Nanobody substitutions against a DUF3052 domain-containing protein

The target is a DUF3052 domain-containing protein from Candidatus Saccharibacteria bacterium.

Target sequence: MARYSDKSLVNKLGLKTDMTSMFLHAPDEYYEALGIPVQLSDVKQYEFMHAFFTDKSRMAKEAPILVRNLADKGMLWISWPKKSAQKIVPSDITEQDLRDIFLPLGVVDIKVCAVTDVWSGLKFTWRKK

Starting nanobody, numbered sequentially rather than by an antibody scheme: QVQLVESGGGLVQAGGSLRLSCAASGRSILFLRIGWFRQAQGKEREFVATIEGLSGDTYYTNSVKGRFTISRDDATNTVYLQMNSLKPEDTAIYYCAARPLLTGRVSLAEKDYDYWGQGTQVTVSS

Predicted structure:
Amino acid sequence: MARYSDKSLVNKLGLKTDMTSMFLHAPDEYYEALGIPVQLSDVKQYEFMHAFFTDKSRMAKEAPILVRNLADKGMLWISWPKKSAQKIVPSDITEQDLRDIFLPLGVVDIKVCAVTDVWSGLKFTWRKK
Amino acid sequence: QVQLVESGGGLVQAGGSLRLSCAASGRSILFLRIGWFRQAQGKEREFVATIEGLSGDTYYTNSVKGRFTISRDDATNTVYLQMNSLKPEDTAIYYCAARPLLTGRVSLAEKDYDYWGQGTQVTVSS
């Protein structure tokens, strides 16, 4: 059975095995698609973070905490269900909601991609001055 | 590896109050679901209260609503259970438990908690 390996998910996300990383609220299929063991780091600042949301109000509550724990040159990936997947994973989140919530926190979106068949991802980094 | 240490148990008269503490190490409580369970002698361990690390949302079993309050202090990486209006039926060993927020599934069942403290005895006398 074919894996996600030709354009591996880790390469799409920019995830390296030596990064301090945090994974939050992910579906099981995400961990299968990564194809590597997930190691949870014990740090205050993360070089790679990936969080999954279906509920806009929950995303708004958690976003400040995620950004406060993002390392200086870290990558913050936020995922929400694709419009085509609404019958599978209902959600009230739009792509613009991510920007409305995260941009005021001092980060900027720099990349969008399909993370899985169900989930989109938007990559944020700290805004440069 | 998360480690949990409970404290604050003891003997108290009915109607009294106690405050339990759960000091966590190895991970910020912001990225954990932390809860309290209790086990009375001869009974199965039961859910009491939980707090979501990221959202701060709290959940309580019905028998403690209005009497118990779960809270946290991010600076000391500690979760608290304030127990007021204590009754003899609150007598139990109280356990702190934690689960990483890796999956999106919400669960209050004890089988879904990965880390457990040693427990602290609470005894409520009439």

All structures and binding effects described here are predicted by computation, and none has been measured.

The first variant, Arg27Met in the binder's CDR1, is expected to be a much stronger binder than the starting design. Arg27 rests against target Leu40, and methionine keeps that contact while also reaching target Met22. A flexible, uncharged side chain probably suits these hydrophobic neighbours better than arginine does. This variant becomes the incumbent, the best design so far and the basis for further substitutions.

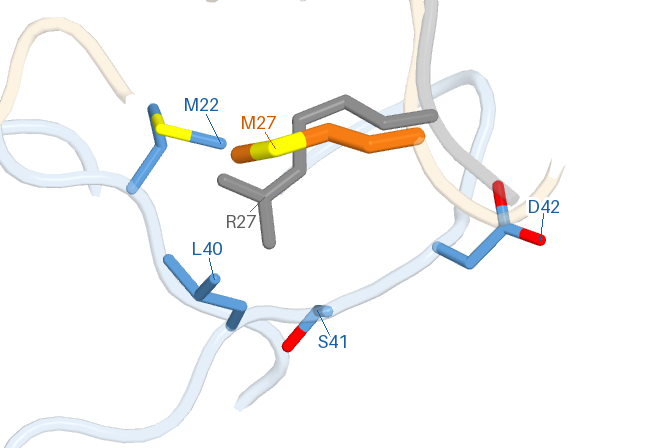
Arg27Met, with the old side chain in gray, the new one in orange, and target Met22, Leu40, Ser41 and Asp42 in blue. Throughout, dashed lines are the polar contacts of just the one model drawn; the description keeps to bonds found in a majority of the models.

With Asp57Arg in CDR2, the modelled interaction gets weaker. Asp57 forms a salt bridge with target Lys61, whereas arginine finds no lasting partner, and binder Glu52 now lies near the like-charged target Glu62. Reversing the charge beside a lysine is the likely cost, and Asp57 stays.

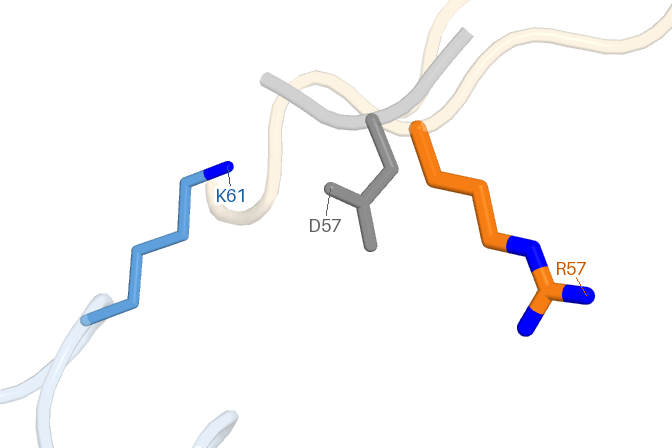
Asp57Arg beside target Lys61.

Gly26Asp/Leu54Ile/Pro100Ile, with one substitution in each CDR, is predicted to be strongly deleterious. In the incumbent, Gly26 grazes target Asp42, Leu54 nestles among target Leu24, Glu62, Ile65 and Leu66, and Pro100 meets target Leu40. The variant cannot be placed reliably on the target, so there are no new contacts to compare and no single substitution can be blamed. All three are dropped.

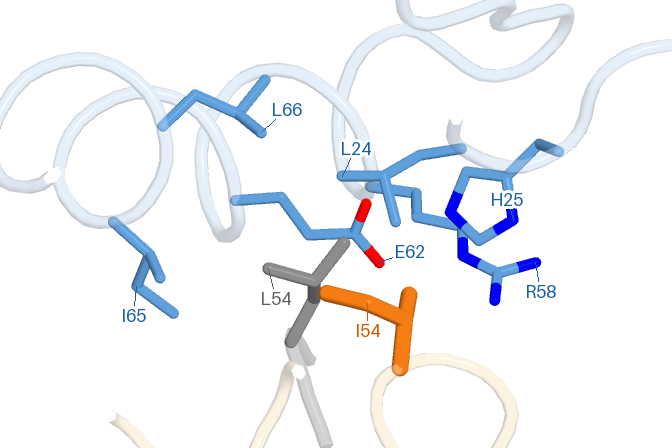
Leu54Ile among target Leu24, His25, Arg58, Glu62, Ile65 and Leu66.

Leu102Met in CDR3 is predicted to be neutral. With either residue, the binder's main chain hydrogen-bonds to the backbone of target His25 and Ala26, and to target Tyr31. The side chain stays against target Leu40 but trades Phe23 for Tyr31 and Val38. One set of hydrophobic contacts seems about as good as the other, and the incumbent keeps Leu102.

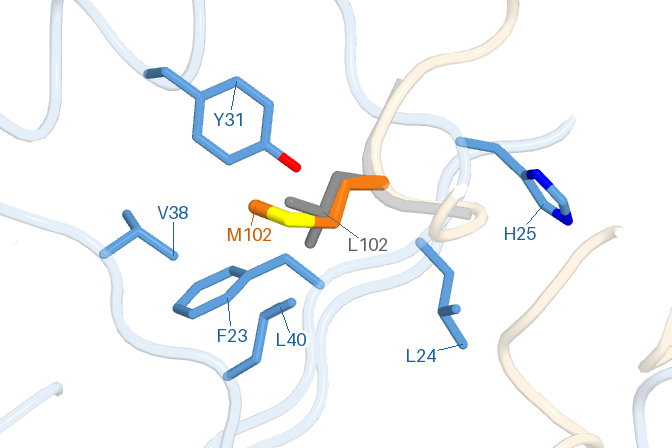
Leu102Met with target Phe23, Leu24, His25, Tyr31, Val38 and Leu40.

Leu30Ile/Leu101Ile/Leu102Met, spanning CDR1 and CDR3, is expected to be a much weaker binder and is set aside. Before the change, Leu30 touches target Ile65, while Leu101 and Leu102 pair their backbone with the target loop at His25 and Ala26. Afterwards no dependable binding arrangement emerges. Because Leu102Met alone is neutral in this background, suspicion falls on the isoleucines, which branch close to the backbone, or on the combination.

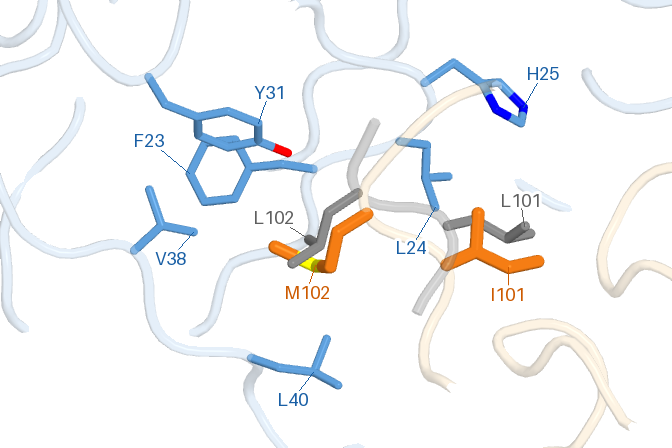
Leu101Ile and Leu102Met near target Phe23, Leu24, His25, Tyr31, Val38 and Leu40.

When CDR1 carries Leu30Glu, the modelled interaction gets much weaker. Leucine offers target Ile65 a nonpolar surface, and with glutamate the nanobody's position on the target becomes uncertain. A plausible reason is the cost of stripping water from a carboxylate held against a hydrophobic side chain. Leu30 is retained.

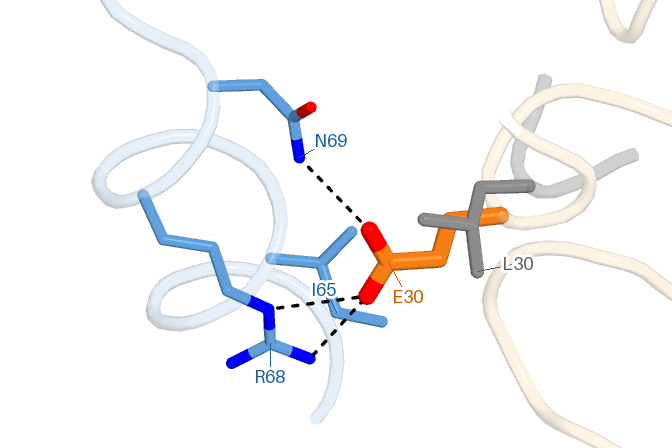
Leu30Glu next to target Ile65, Arg68 and Asn69.

Gly104Pro in CDR3 is predicted to be beneficial. Glycine only brushes target His25 and Ala26, whereas the proline ring lies against His25, and binder Leu102 picks up packing with target Tyr31. Proline also restricts the backbone, which may help hold the loop in its bound shape. The new incumbent carries Arg27Met/Gly104Pro.

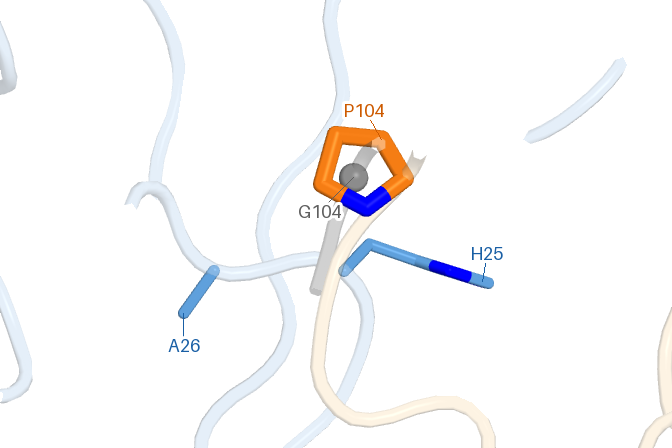
Gly104Pro beside target His25 and Ala26.

Leu102Met, now made alongside Pro104, is expected to give a much weaker binder. The incumbent's Leu102 makes its backbone hydrogen bonds and fits against target Phe23, Tyr31 and Leu40, but the methionine variant yields no trustworthy complex. Contacts therefore cannot explain the contrast with the earlier neutral result, though a stiffer loop may be less able to adjust to methionine. The substitution is not kept.

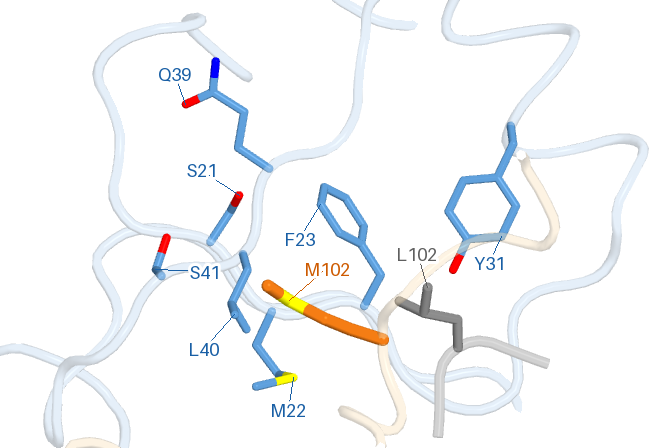
Leu102Met amid target residues including Met22, Phe23, Tyr31 and Leu40.

Asp57Gly in CDR2 is predicted to be strongly deleterious. In this incumbent, Asp57 makes its salt bridge with target Arg58. Glycine has no persistent contact, and new packing between binder Tyr115 and target Leu40 evidently does not compensate. As with arginine at this position, losing the acid beside the target's basic residues probably matters, and glycine may also loosen the loop. Asp57 remains.

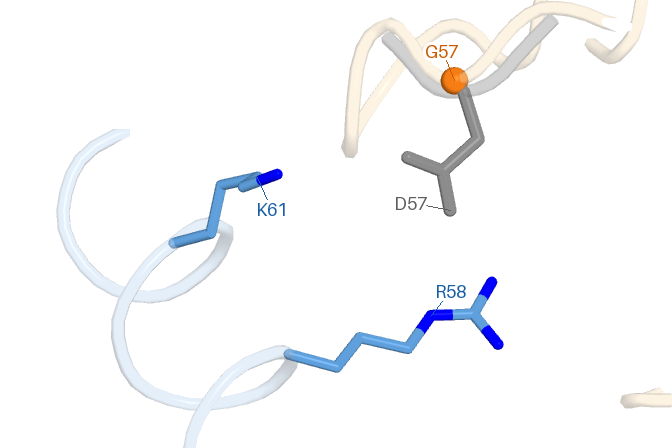
Asp57Gly with target Arg58 and Lys61.

Leu101Phe in CDR3 makes the modelled interaction much weaker. Leu101 both leans on target His25 and shares a backbone hydrogen bond with it, while the phenylalanine variant has no well-defined position on the target. Together with the earlier variant containing Ile101, this suggests that the backbone pairing is sensitive to side-chain shape, although only phenylalanine is tested alone. The incumbent is unchanged.

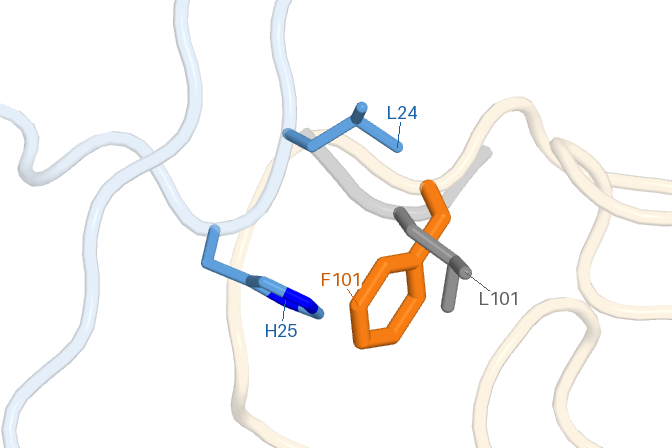
Leu101Phe beside target Leu24 and His25.

The CDR2 variant Leu54Phe is expected to be a far weaker binder. Leu54 sits between Leu24 on a target strand and Glu62, Ile65 and Leu66 on a target helix. No reliable complex is predicted with phenylalanine, whose rigid ring may be too large for that space. Leucine stays.

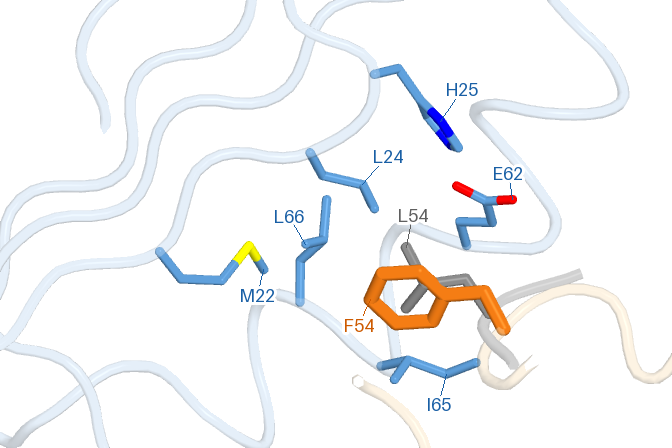
Leu54Phe among target Met22, Leu24, His25, Glu62, Ile65 and Leu66.

Glu52Trp/Ser55Gln/Pro104Ser, in CDR2 and CDR3, is predicted to be highly deleterious and is discarded. In the incumbent's model, Glu52 only skims target His25 and Arg58, Ser55 lightly touches target Arg58, Lys61 and Glu62, and Pro104 rests on His25. The variant's placement is too uncertain to read contacts from. Added bulk in CDR2 and removal of the helpful proline could each contribute, but their effects cannot be separated.

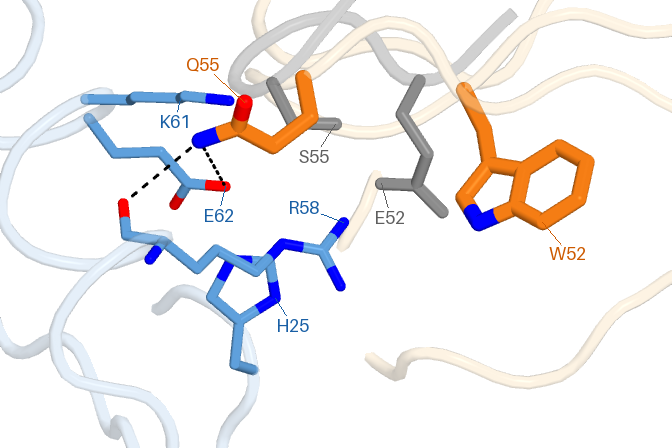
Glu52Trp and Ser55Gln near target His25, Arg58, Lys61 and Glu62.

With Leu54Val in CDR2, the modelled interaction gets far weaker, and no convincing bound arrangement remains. Valine is probably too short to span the gap from target Leu24 to Ile65 and Leu66 as leucine does. Since both a larger and a smaller hydrophobic residue fare badly, this site appears to select for shape as well as nonpolar character. Leu54 is kept.

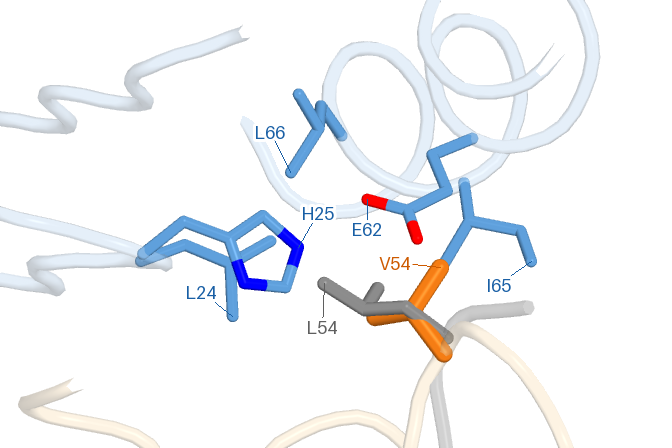
Leu54Val with target Leu24, His25, Glu62, Ile65 and Leu66.

Pro100Leu/Leu102Met/Leu108Phe, all in CDR3, is expected to be a stronger binder. Leu100 contacts target Leu40, as the proline does. Met102 preserves the backbone hydrogen bonds and the packing with target Tyr31 and Leu40, exchanging Phe23 for Val38, and binder Thr103 now meets Tyr31 as well. Position 108 has no stable target contact with either side chain. Removing Pro100 might give the loop the freedom to accommodate methionine alongside Pro104, but no substitution can be credited alone. All three pass into the incumbent.

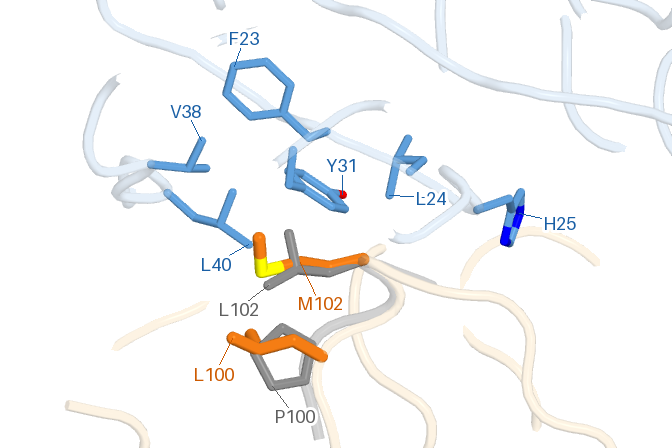
Pro100Leu and Leu102Met with target Phe23, Leu24, His25, Tyr31, Val38 and Leu40.

Leu100Pro/Met102Leu/Pro104Gly, which restores three starting residues in CDR3, is predicted to be strongly deleterious. Pro100 still touches target Leu40, and Leu102 returns from target Val38 to Phe23. However, Gly104 makes only glancing contact with target His25 and Ala26, and binder Thr103 loses target Tyr31. The loss is consistent with the earlier benefit of Pro104, and it indicates that Phe108, still present, cannot sustain the gains by itself. The incumbent stands.

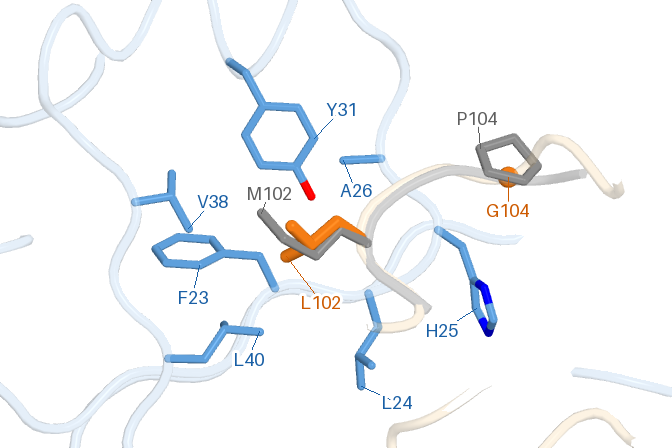
Met102Leu and Pro104Gly near target residues including Phe23, His25, Ala26, Tyr31 and Val38.

Leu30Phe in CDR1 leaves the modelled interaction about the same. Phenylalanine covers target Ile65 just as leucine does. Elsewhere, binder Ser55 gains contact with target Glu62, while binder Thr103 parts from target Tyr31. Set beside the glutamate result, this suggests that position 30 needs hydrophobicity more than an exact size. The incumbent retains Leu30.

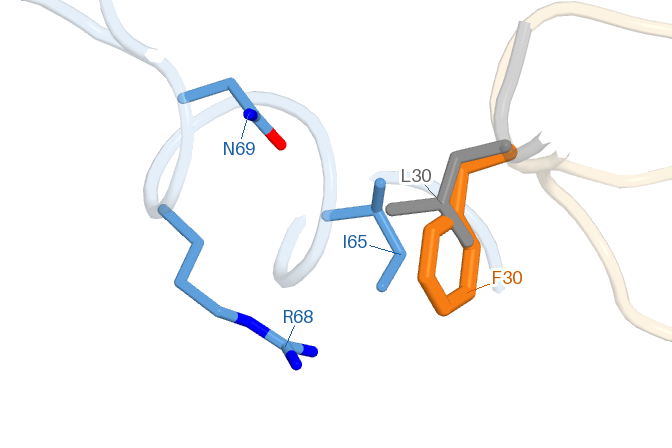
Leu30Phe next to target Ile65, Arg68 and Asn69.

Leu100Trp in CDR3 is expected to give a weaker binder. Where leucine contacts target Leu40, tryptophan also reaches Met22, Phe23, Val38 and Gln39 and hydrogen-bonds to the Phe23 backbone, and binder Tyr115 gains contact with Leu40. Against this, binder Glu52 loses the salt bridge it makes with target Arg58 in the incumbent, binder Leu54 loses target Leu66, and binder Met102 loses target Val38. The large ring seems to win local contacts by disturbing the fit elsewhere, and it is not carried forward.

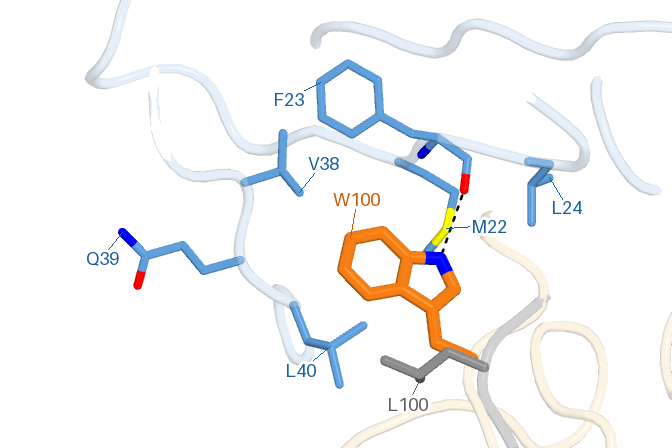
Leu100Trp among target Met22, Phe23, Leu24, Val38, Gln39 and Leu40.

The best design overall is Arg27Met/Pro100Leu/Leu102Met/Gly104Pro/Leu108Phe. It is expected to be a much stronger binder than the starting nanobody, and its interface is modelled with confidence.

Final sequence: QVQLVESGGGLVQAGGSLRLSCAASGMSILFLRIGWFRQAQGKEREFVATIEGLSGDTYYTNSVKGRFTISRDDATNTVYLQMNSLKPEDTAIYYCAARLLMTPRVSFAEKDYDYWGQGTQVTVSS

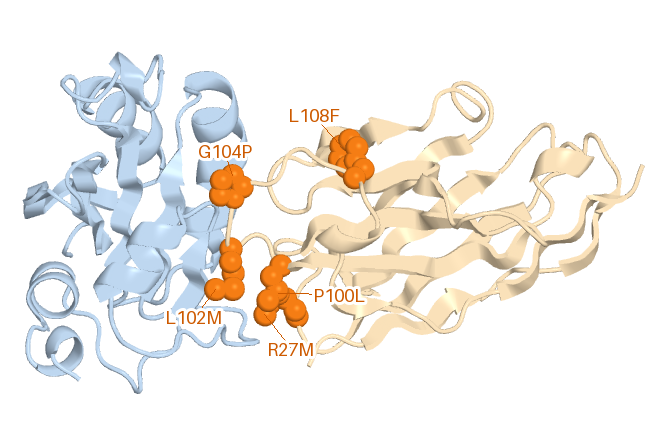
The whole final complex, with the target in pale blue, the binder in pale orange and the side chains that differ from the start as orange spheres.

Against this target, the predictions favor a CDR3 whose backbone at positions 101 and 102 hydrogen-bonds to target His25, Ala26 and Tyr31, with leucine at 101 and proline at 104. Binder positions 100 and 102 suit medium-sized hydrophobic side chains that together cover target Tyr31, Val38 and Leu40. These loop residues are best judged as a set, since Met102 is neutral, strongly deleterious or part of a predicted improvement depending on the rest of CDR3.

In the other loops, the predictions favor methionine at binder position 27 against target Met22 and Leu40, leucine or phenylalanine at 30 against target Ile65, and leucine at 54 between target Leu24 and the helix. Binder Phe31, never varied, lies against target Met22, Leu24, Tyr46, Met49 and Asn69. Acidic residues at binder positions 52 and 57 pair with target Arg58 and Lys61, though only Asp57 is tested in isolation. The changes to avoid, by these predictions, are an acid at 30, a larger or smaller residue at 54, loss of the acid at 57, bulky aromatics at 100 or 101, and a return to glycine at 104.